# Design review: an antibody Fv against ribonuclease P protein

The target was the protein component of ribonuclease P, the enzyme that trims precursor tRNAs, from Cytophagales. Its site combined a stretch of β-sheet with neighboring helices and loops, rich in aromatic and basic side chains.

Target sequence: MGFSLKKHEILRSKKSIQELFENGSSFFLYPFKTFYLPNTGETCTQVLFTVPKKYFKKAVDRNLVRRRMREAYRLNKNALNSAQNESLSLSIALIYISKSKLSFNEIDDKLKQVIVRLNKVQS

Starting Fv: VH: EVKLLESGPGLVQPSQTLSLTCTVSGFSLTRYAVSWVRQPPGKGLEWIAAIWADGVAEYNSALKSRLSINRDTSKSQVFLKMNSLQTEDTAIYFCTRDSLWGPLDYWGPGTMVTVSS VL: DIQMTQSPPSLSASLGDKVTITCQASQDIVDQLAWYQQKPGKAPRQLIRYASKLDLGTPSRFSGSGSGRDFSFSISNVASEDIASYYCLQYMPPLTFGAGTKLEIK

Modelled complex:
Amino acid sequence: MGFSLKKHEILRSKKSIQELFENGSSFFLYPFKTFYLPNTGETCTQVLFTVPKKYFKKAVDRNLVRRRMREAYRLNKNALNSAQNESLSLSIALIYISKSKLSFNEIDDKLKQVIVRLNKVQS
Amino acid sequence: EVKLLESGPGLVQPSQTLSLTCTVSGFSLTRYAVSWVRQPPGKGLEWIAAIWADGVAEYNSALKSRLSINRDTSKSQVFLKMNSLQTEDTAIYFCTRDSLWGPLDYWGPGTMVTVSS
Amino acid sequence: DIQMTQSPPSLSASLGDKVTITCQASQDIVDQLAWYQQKPGKAPRQLIRYASKLDLGTPSRFSGSGSGRDFSFSISNVASEDIASYYCLQYMPPLTFGAGTKLEIK
Repeated sequence: MGFSLKKHEILRSKKSIQELFENGSSFFLYPFKTFYLPNTGETCTQVLFTVPKKYFKKAVDRNLVRRRMREAYRLNKNALNSAQNESLSLSIALIYISKSKLSFNEIDDKLKQVIVRLNKVQS
Repeated sequence: EVKLLESGPGLVQPSQTLSLTCTVSGFSLTRYAVSWVRQPPGKGLEWIAAIWADGVAEYNSALKSRLSINRDTSKSQVFLKMNSLQTEDTAIYFCTRDSLWGPLDYWGPGTMVTVSS
Repeated sequence: DIQMTQSPPSLSASLGDKVTITCQASQDIVDQLAWYQQKPGKAPRQLIRYASKLDLGTPSRFSGSGSGRDFSFSISNVASEDIASYYCLQYMPPLTFGAGTKLEIK
């Protein structure tokens, strides 16, 4: 399984996003508020990366943080249980709750912890 | 309808272990976190522990060495243990639901725990 | 852990007054702050989340503001049913309440 993050691995459907926030579960691991829901009818895990405008007014800052989140996820996604078992696939939203532009290494460390937590849902 | 209900011993002696049960209905423990909050008579609210939807426990740092939180999701119950009770642990103990978008949206009525010889 | 400093510890107001309660966090919590009302002998009731978003059923005379470390809660046109203690809660785990403010009506 490669490290590329393909378009079908991005959560894009308005209906699926609404279902995630209405019916999913969540936890908070600074800086991420993480929502998750088992995929009904999907074959892979899909992820939404959100950097709220209310925390970062400049688009360049939001894009920088979002890129760091996406890159950290891309490098760590194969540690999800769903990488080994499609029946464990999730819809995920990672919501960045901070006004600090955390470094890639800080985001990567926290995202690894999020993945550990997500795997406990599936066990 | 979302409900939470605490049950416990009422009166306990110093140095004993407190065991509290929160029975929930109208939501799943695998979907929502549950917290314990206490309030000494005439004093403020103190968050003491939570168990998250994934089963991970979290504790107030000052009390952590004396606390244990567990659950039985099939019985819709959350359990709190507190060791080495002292008189200052006298309080009303509430269980409360952490909402998906915000904190502590539904509360039980609380149960009074008195620590006295 | 994040400390919350709530002021004042008590207030006395006349009906119709505007009152303001403040909370200061020891570190940046963005908008992760809620306000609770607790009437004597009752469980707390959530009024506000995200520092300023009124929960359903919260009268519009209640308001909240702030972001980062400094937060305010106000009641305009204070009514007799507003006799209660009010608490802020920061909810970046581990959770921390402010010490509370007791509101009395003259």

None of these binders was made or assayed, so all structures and outcomes are predictions. Binder residues are marked HC (heavy chain) or LC (light chain), and unmarked residues belong to the target. Numbering runs sequentially along each chain and follows no antibody scheme. Each candidate was compared with its parent, the best design at that point.

In the starting model, the HC loops lay against target F21 to S26, K33, F35 and I95, and reached the helix carrying R117. The LC covered target F28, Y30, K54, Y55 and I97 to K99.

## CDR-H1 and CDR-H2 at the target helices

In short, the prediction for HC R31K was far worse. The arginine had hydrogen-bonded to the backbone of target E22, N23 and G24 at a helix end, while resting against N23. With lysine, the Fv could not be placed reliably. Charge alone was apparently insufficient, perhaps because a single amine cannot span several carbonyls as a guanidinium group can.

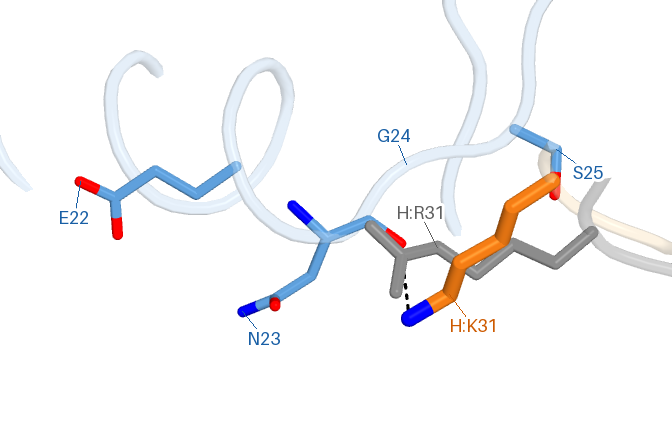
HC R31K beside target E22 to S25, with the old side chain gray, the new one orange and target residues blue. Here and below, any dashes link polar atoms that lie close in one sampled model; the text goes by what most predictions agree on, which may be fewer bonds.

With HC D54Q in place, modelled binding was much weaker. This CDR-H2 aspartate had formed a salt bridge with target R117. Glutamine is polar but uncharged and presumably offered too little in exchange, though no dependable pose emerged to show it.

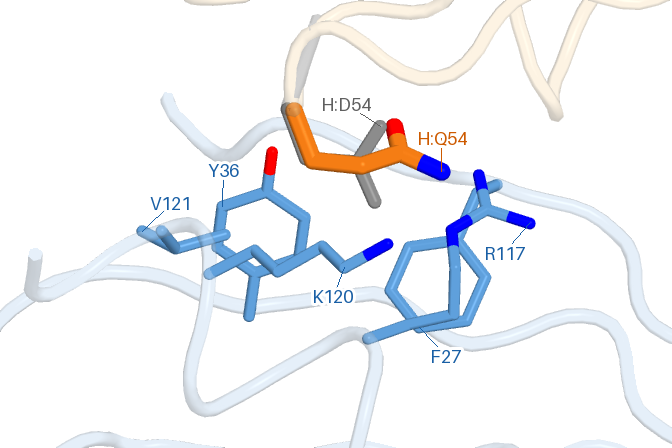
HC D54Q laid onto the parent's pose, near target F27, R117 and V121.

HC D54M was tried, and binding dropped steeply, per the model. The docking was again uncertain, suggesting that a flexible hydrophobic chain did not make up for the salt bridge to R117.

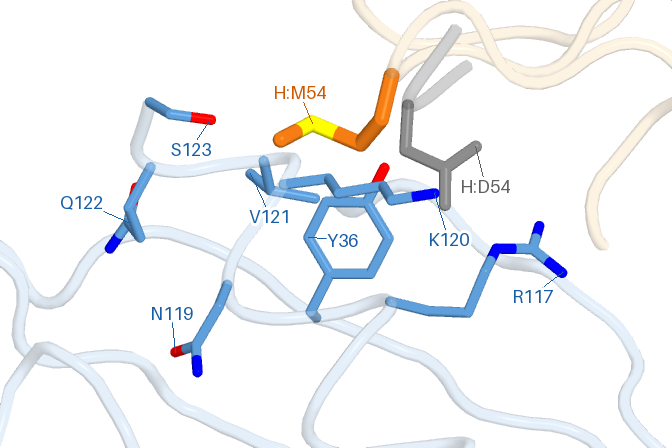
HC D54M overlaid on the parent's pose, near target R117, K120 and V121.

## The aspartates of CDR-L1 and CDR-H2

LC D31W was expected to weaken the complex greatly. The aspartate had paired with target K54 and had both hydrogen-bonded to and leaned on Y55. A bulky, neutral indole cannot form that ion pair, which may explain why no convincing complex was found.

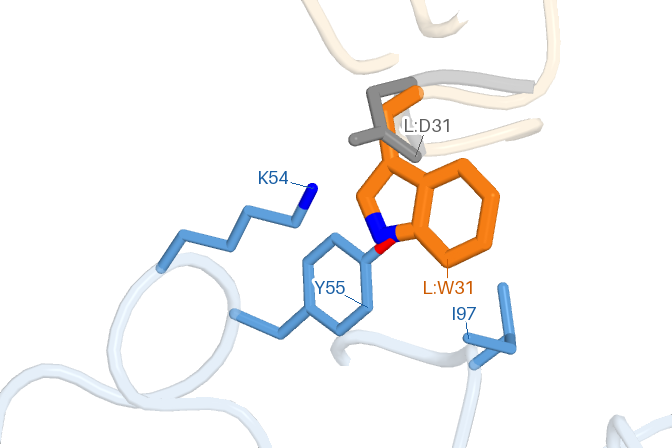
LC D31W laid onto the parent's pose, with target K54, Y55 and I97.

The computed verdict on LC D31E was far worse. Glutamate kept the salt bridge and lay against K54, but lost both the hydrogen bond and the packing with Y55. The extra methylene seemed to move the carboxylate out of a position that served both residues.

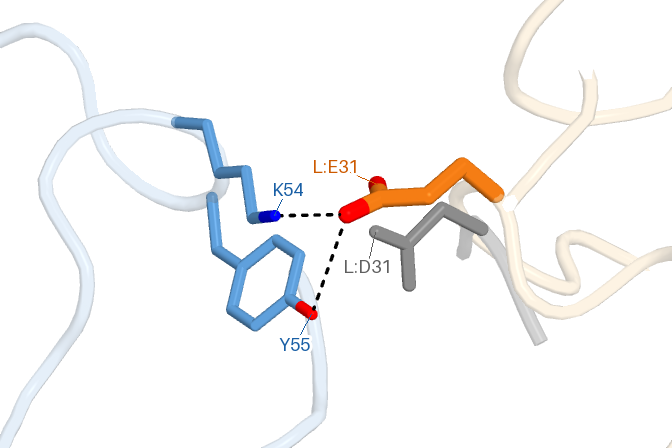
LC D31E with target K54 and Y55.

Carrying HC D54P, the Fv was predicted to bind far more weakly. Proline removed the charge facing R117 and may also have distorted the loop. Without a trustworthy pose, the two effects could not be separated. The starting design remained the parent.

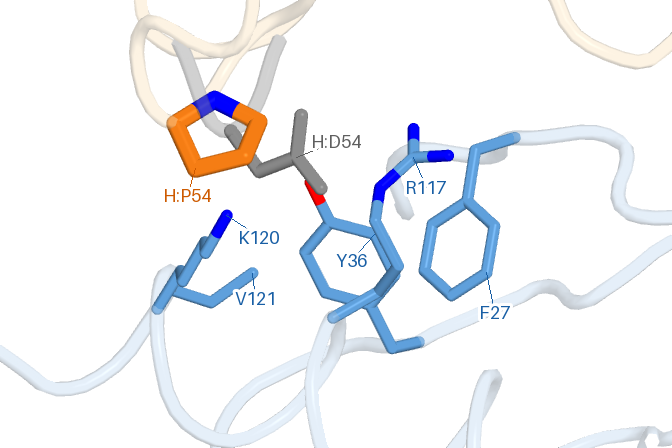
HC D54P overlaid on the parent's pose, near target F27, R117 and V121.

## CDR-H3 and the target sheet

HC P103D came next, and modelled binding rose. Neither proline nor aspartate made a lasting contact with the target. Elsewhere, HC D54 gained packing against V121, and HC W101 against K33. A change in CDR-H3 shape or flexibility may have reseated the Fv, but the contacts did not establish a cause. This candidate became the parent.

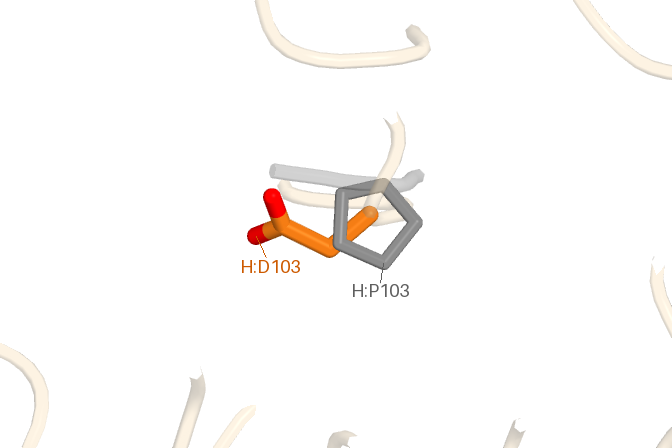
HC P103D, with no target residue near enough to draw.

HC L100E was expected to weaken the complex severely. In the parent, the leucine rested on target F35 and made backbone hydrogen bonds with S26 and K33. The candidate had no reliable placement, plausibly because burying a carboxylate against an aromatic face costs too much hydration.

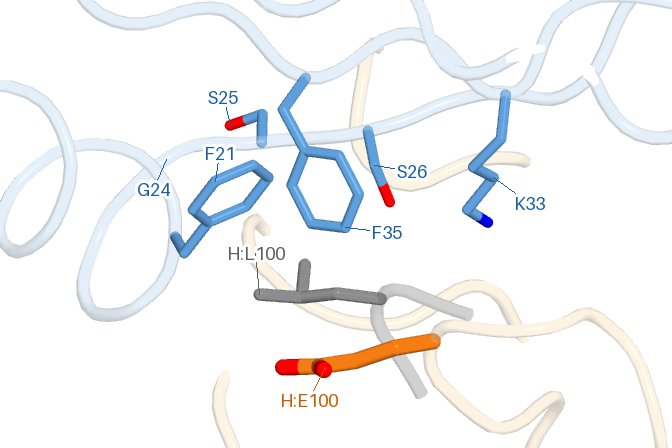
HC L100E among target F21, S26, K33 and F35.

## CDR-H2 and CDR-H1 beside the sheet

In a word, HC D54F was predicted to be neutral. The salt bridge disappeared, but the ring kept the V121 contact and packed against F27 and R117. HC R31 gained a hydrogen bond to the F21 backbone and contact with G24. Meanwhile, packing was lost between HC V56 and R117, LC V30 and K99, and LC P93 and F28. Aromatic packing may have repaid the lost charge as glutamine, methionine and proline could not, although those were tried without HC P103D. The substitution was not kept.

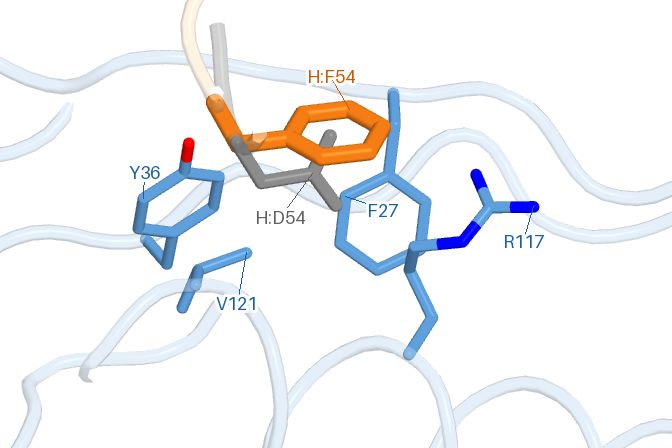
HC D54F with target F27, Y36, R117 and V121.

With HC R31D, predicted binding was much poorer. The parent's arginine donated hydrogen bonds to the E22 and G24 backbone and lay against N23. Aspartate is short, cannot donate those bonds and would probably be repelled by the carbonyls. No credible pose resulted.

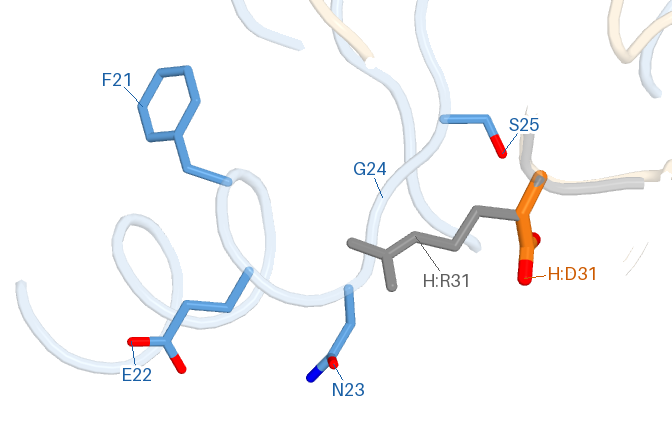
HC R31D laid onto the parent's pose, beside target F21 to S25.

HC W52Y was tried, and binding improved, per the model. Tryptophan had packed against target R117, whereas tyrosine only grazed it, and HC D54 lost its contact with V121. Reduced contact did not explain the gain, though the smaller ring may have fitted more easily. The candidate, carrying HC W52Y + HC P103D, became the parent.

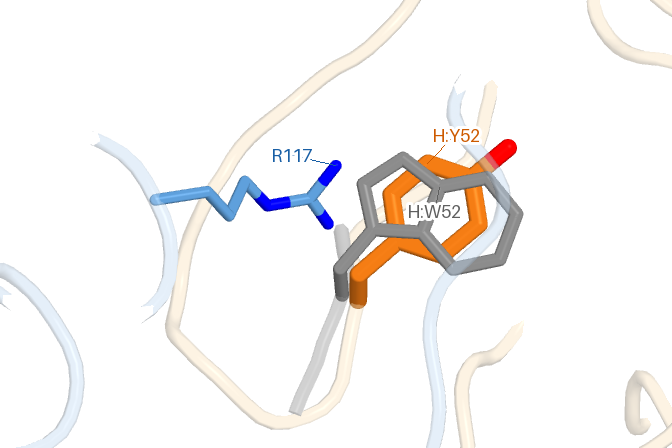
HC W52Y next to target R117.

HC R31Y was expected to leave the complex far weaker. Tyrosine merely brushed N23, G24 and S25, and the hydrogen bonds to the E22 and G24 backbone were gone. As with lysine and aspartate, the likely deficit was arginine's combination of reach and multiple donors.

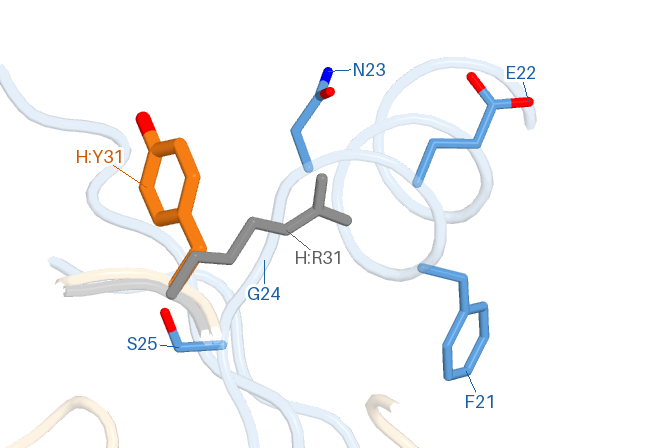
HC R31Y beside target F21 to S25.

Summed up in a word, the prediction for HC Y52L was worse. Leucine made only glancing contact with F27 and R117, much as tyrosine had with R117, and HC D54 regained V121. These contacts offered little explanation, but a modestly sized aromatic ring may support the loop better than a branched chain.

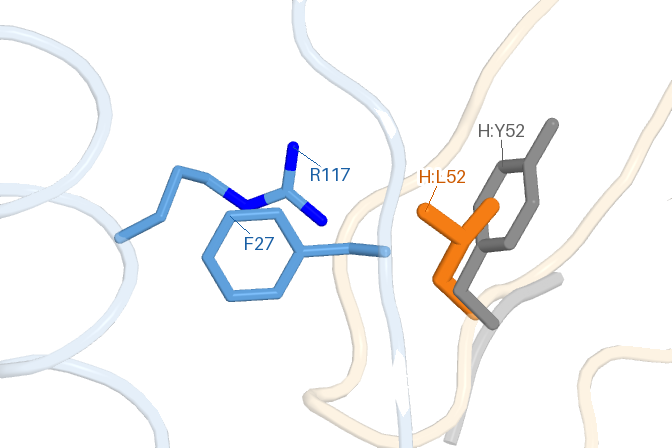
HC Y52L with target F27 and R117.

## CDR-L1 at target K54 and Y55

With LC D31F in place, computed binding was far weaker. Phenylalanine could supply neither the salt bridge to K54 nor the hydrogen bond to Y55. The pose was uncertain, with no evidence that ring stacking compensated.

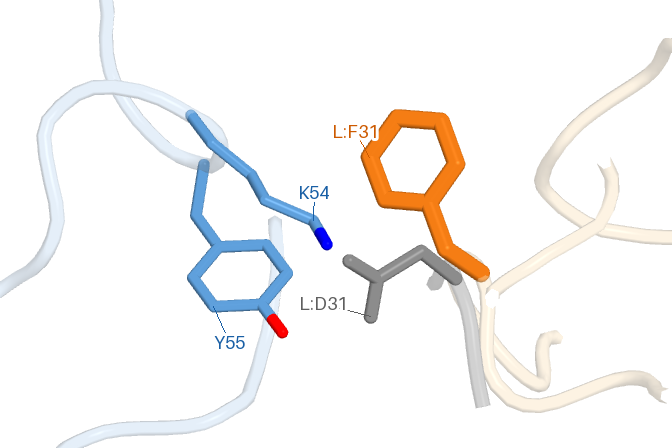
LC D31F with target K54 and Y55.

LC D31A was tried, and modelled binding fell sharply. Alanine removed the carboxylate that had engaged K54 and Y55, and the Fv found no settled position. Since a small side chain also fared badly, crowding alone was unlikely to explain the losses with aromatics here.

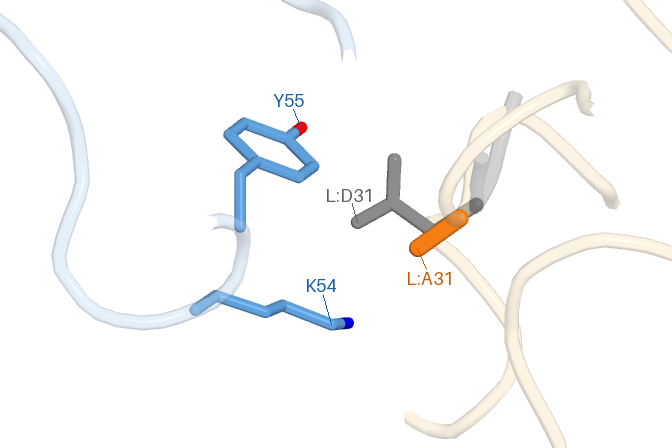
LC D31A with target K54 and Y55.

## The interface as a whole

The best design was HC W52Y + HC P103D. It was predicted to bind far better than the start, and its interface was modelled with confidence.

Final Fv: VH: EVKLLESGPGLVQPSQTLSLTCTVSGFSLTRYAVSWVRQPPGKGLEWIAAIYADGVAEYNSALKSRLSINRDTSKSQVFLKMNSLQTEDTAIYFCTRDSLWGDLDYWGPGTMVTVSS VL: DIQMTQSPPSLSASLGDKVTITCQASQDIVDQLAWYQQKPGKAPRQLIRYASKLDLGTPSRFSGSGSGRDFSFSISNVASEDIASYYCLQYMPPLTFGAGTKLEIK

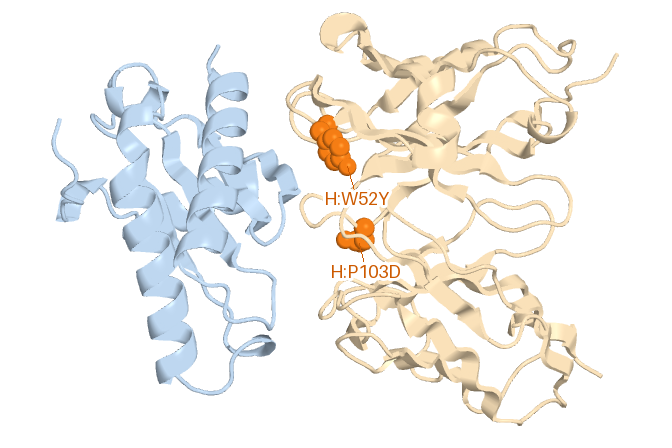
The final complex, with the target pale blue, the binder pale orange and the HC W52Y and HC P103D side chains as orange spheres.

The predictions favored precisely placed polar groups around a hydrophobic center. HC R31 needed arginine's reach and donors for the target backbone at E22 and G24. LC D31 needed a short carboxylate that engaged K54 and Y55 together. HC L100 and HC W101 covered the patch around F35, while LC V30 lay on Y55 and I97 to K99, and LC M92 and LC P93 on F28. Of these packing residues, only HC L100 was varied.

Opposite target R117, the models favored aspartate at HC 54, with phenylalanine about equal in the presence of HC P103D. The predicted gains came from positions with little direct contact: tyrosine at HC 52 and aspartate at HC 103. The predictions argued against even conservative substitutions at HC R31 and LC D31, an acid at HC 100, leucine at HC 52, and glutamine, methionine or proline at HC 54.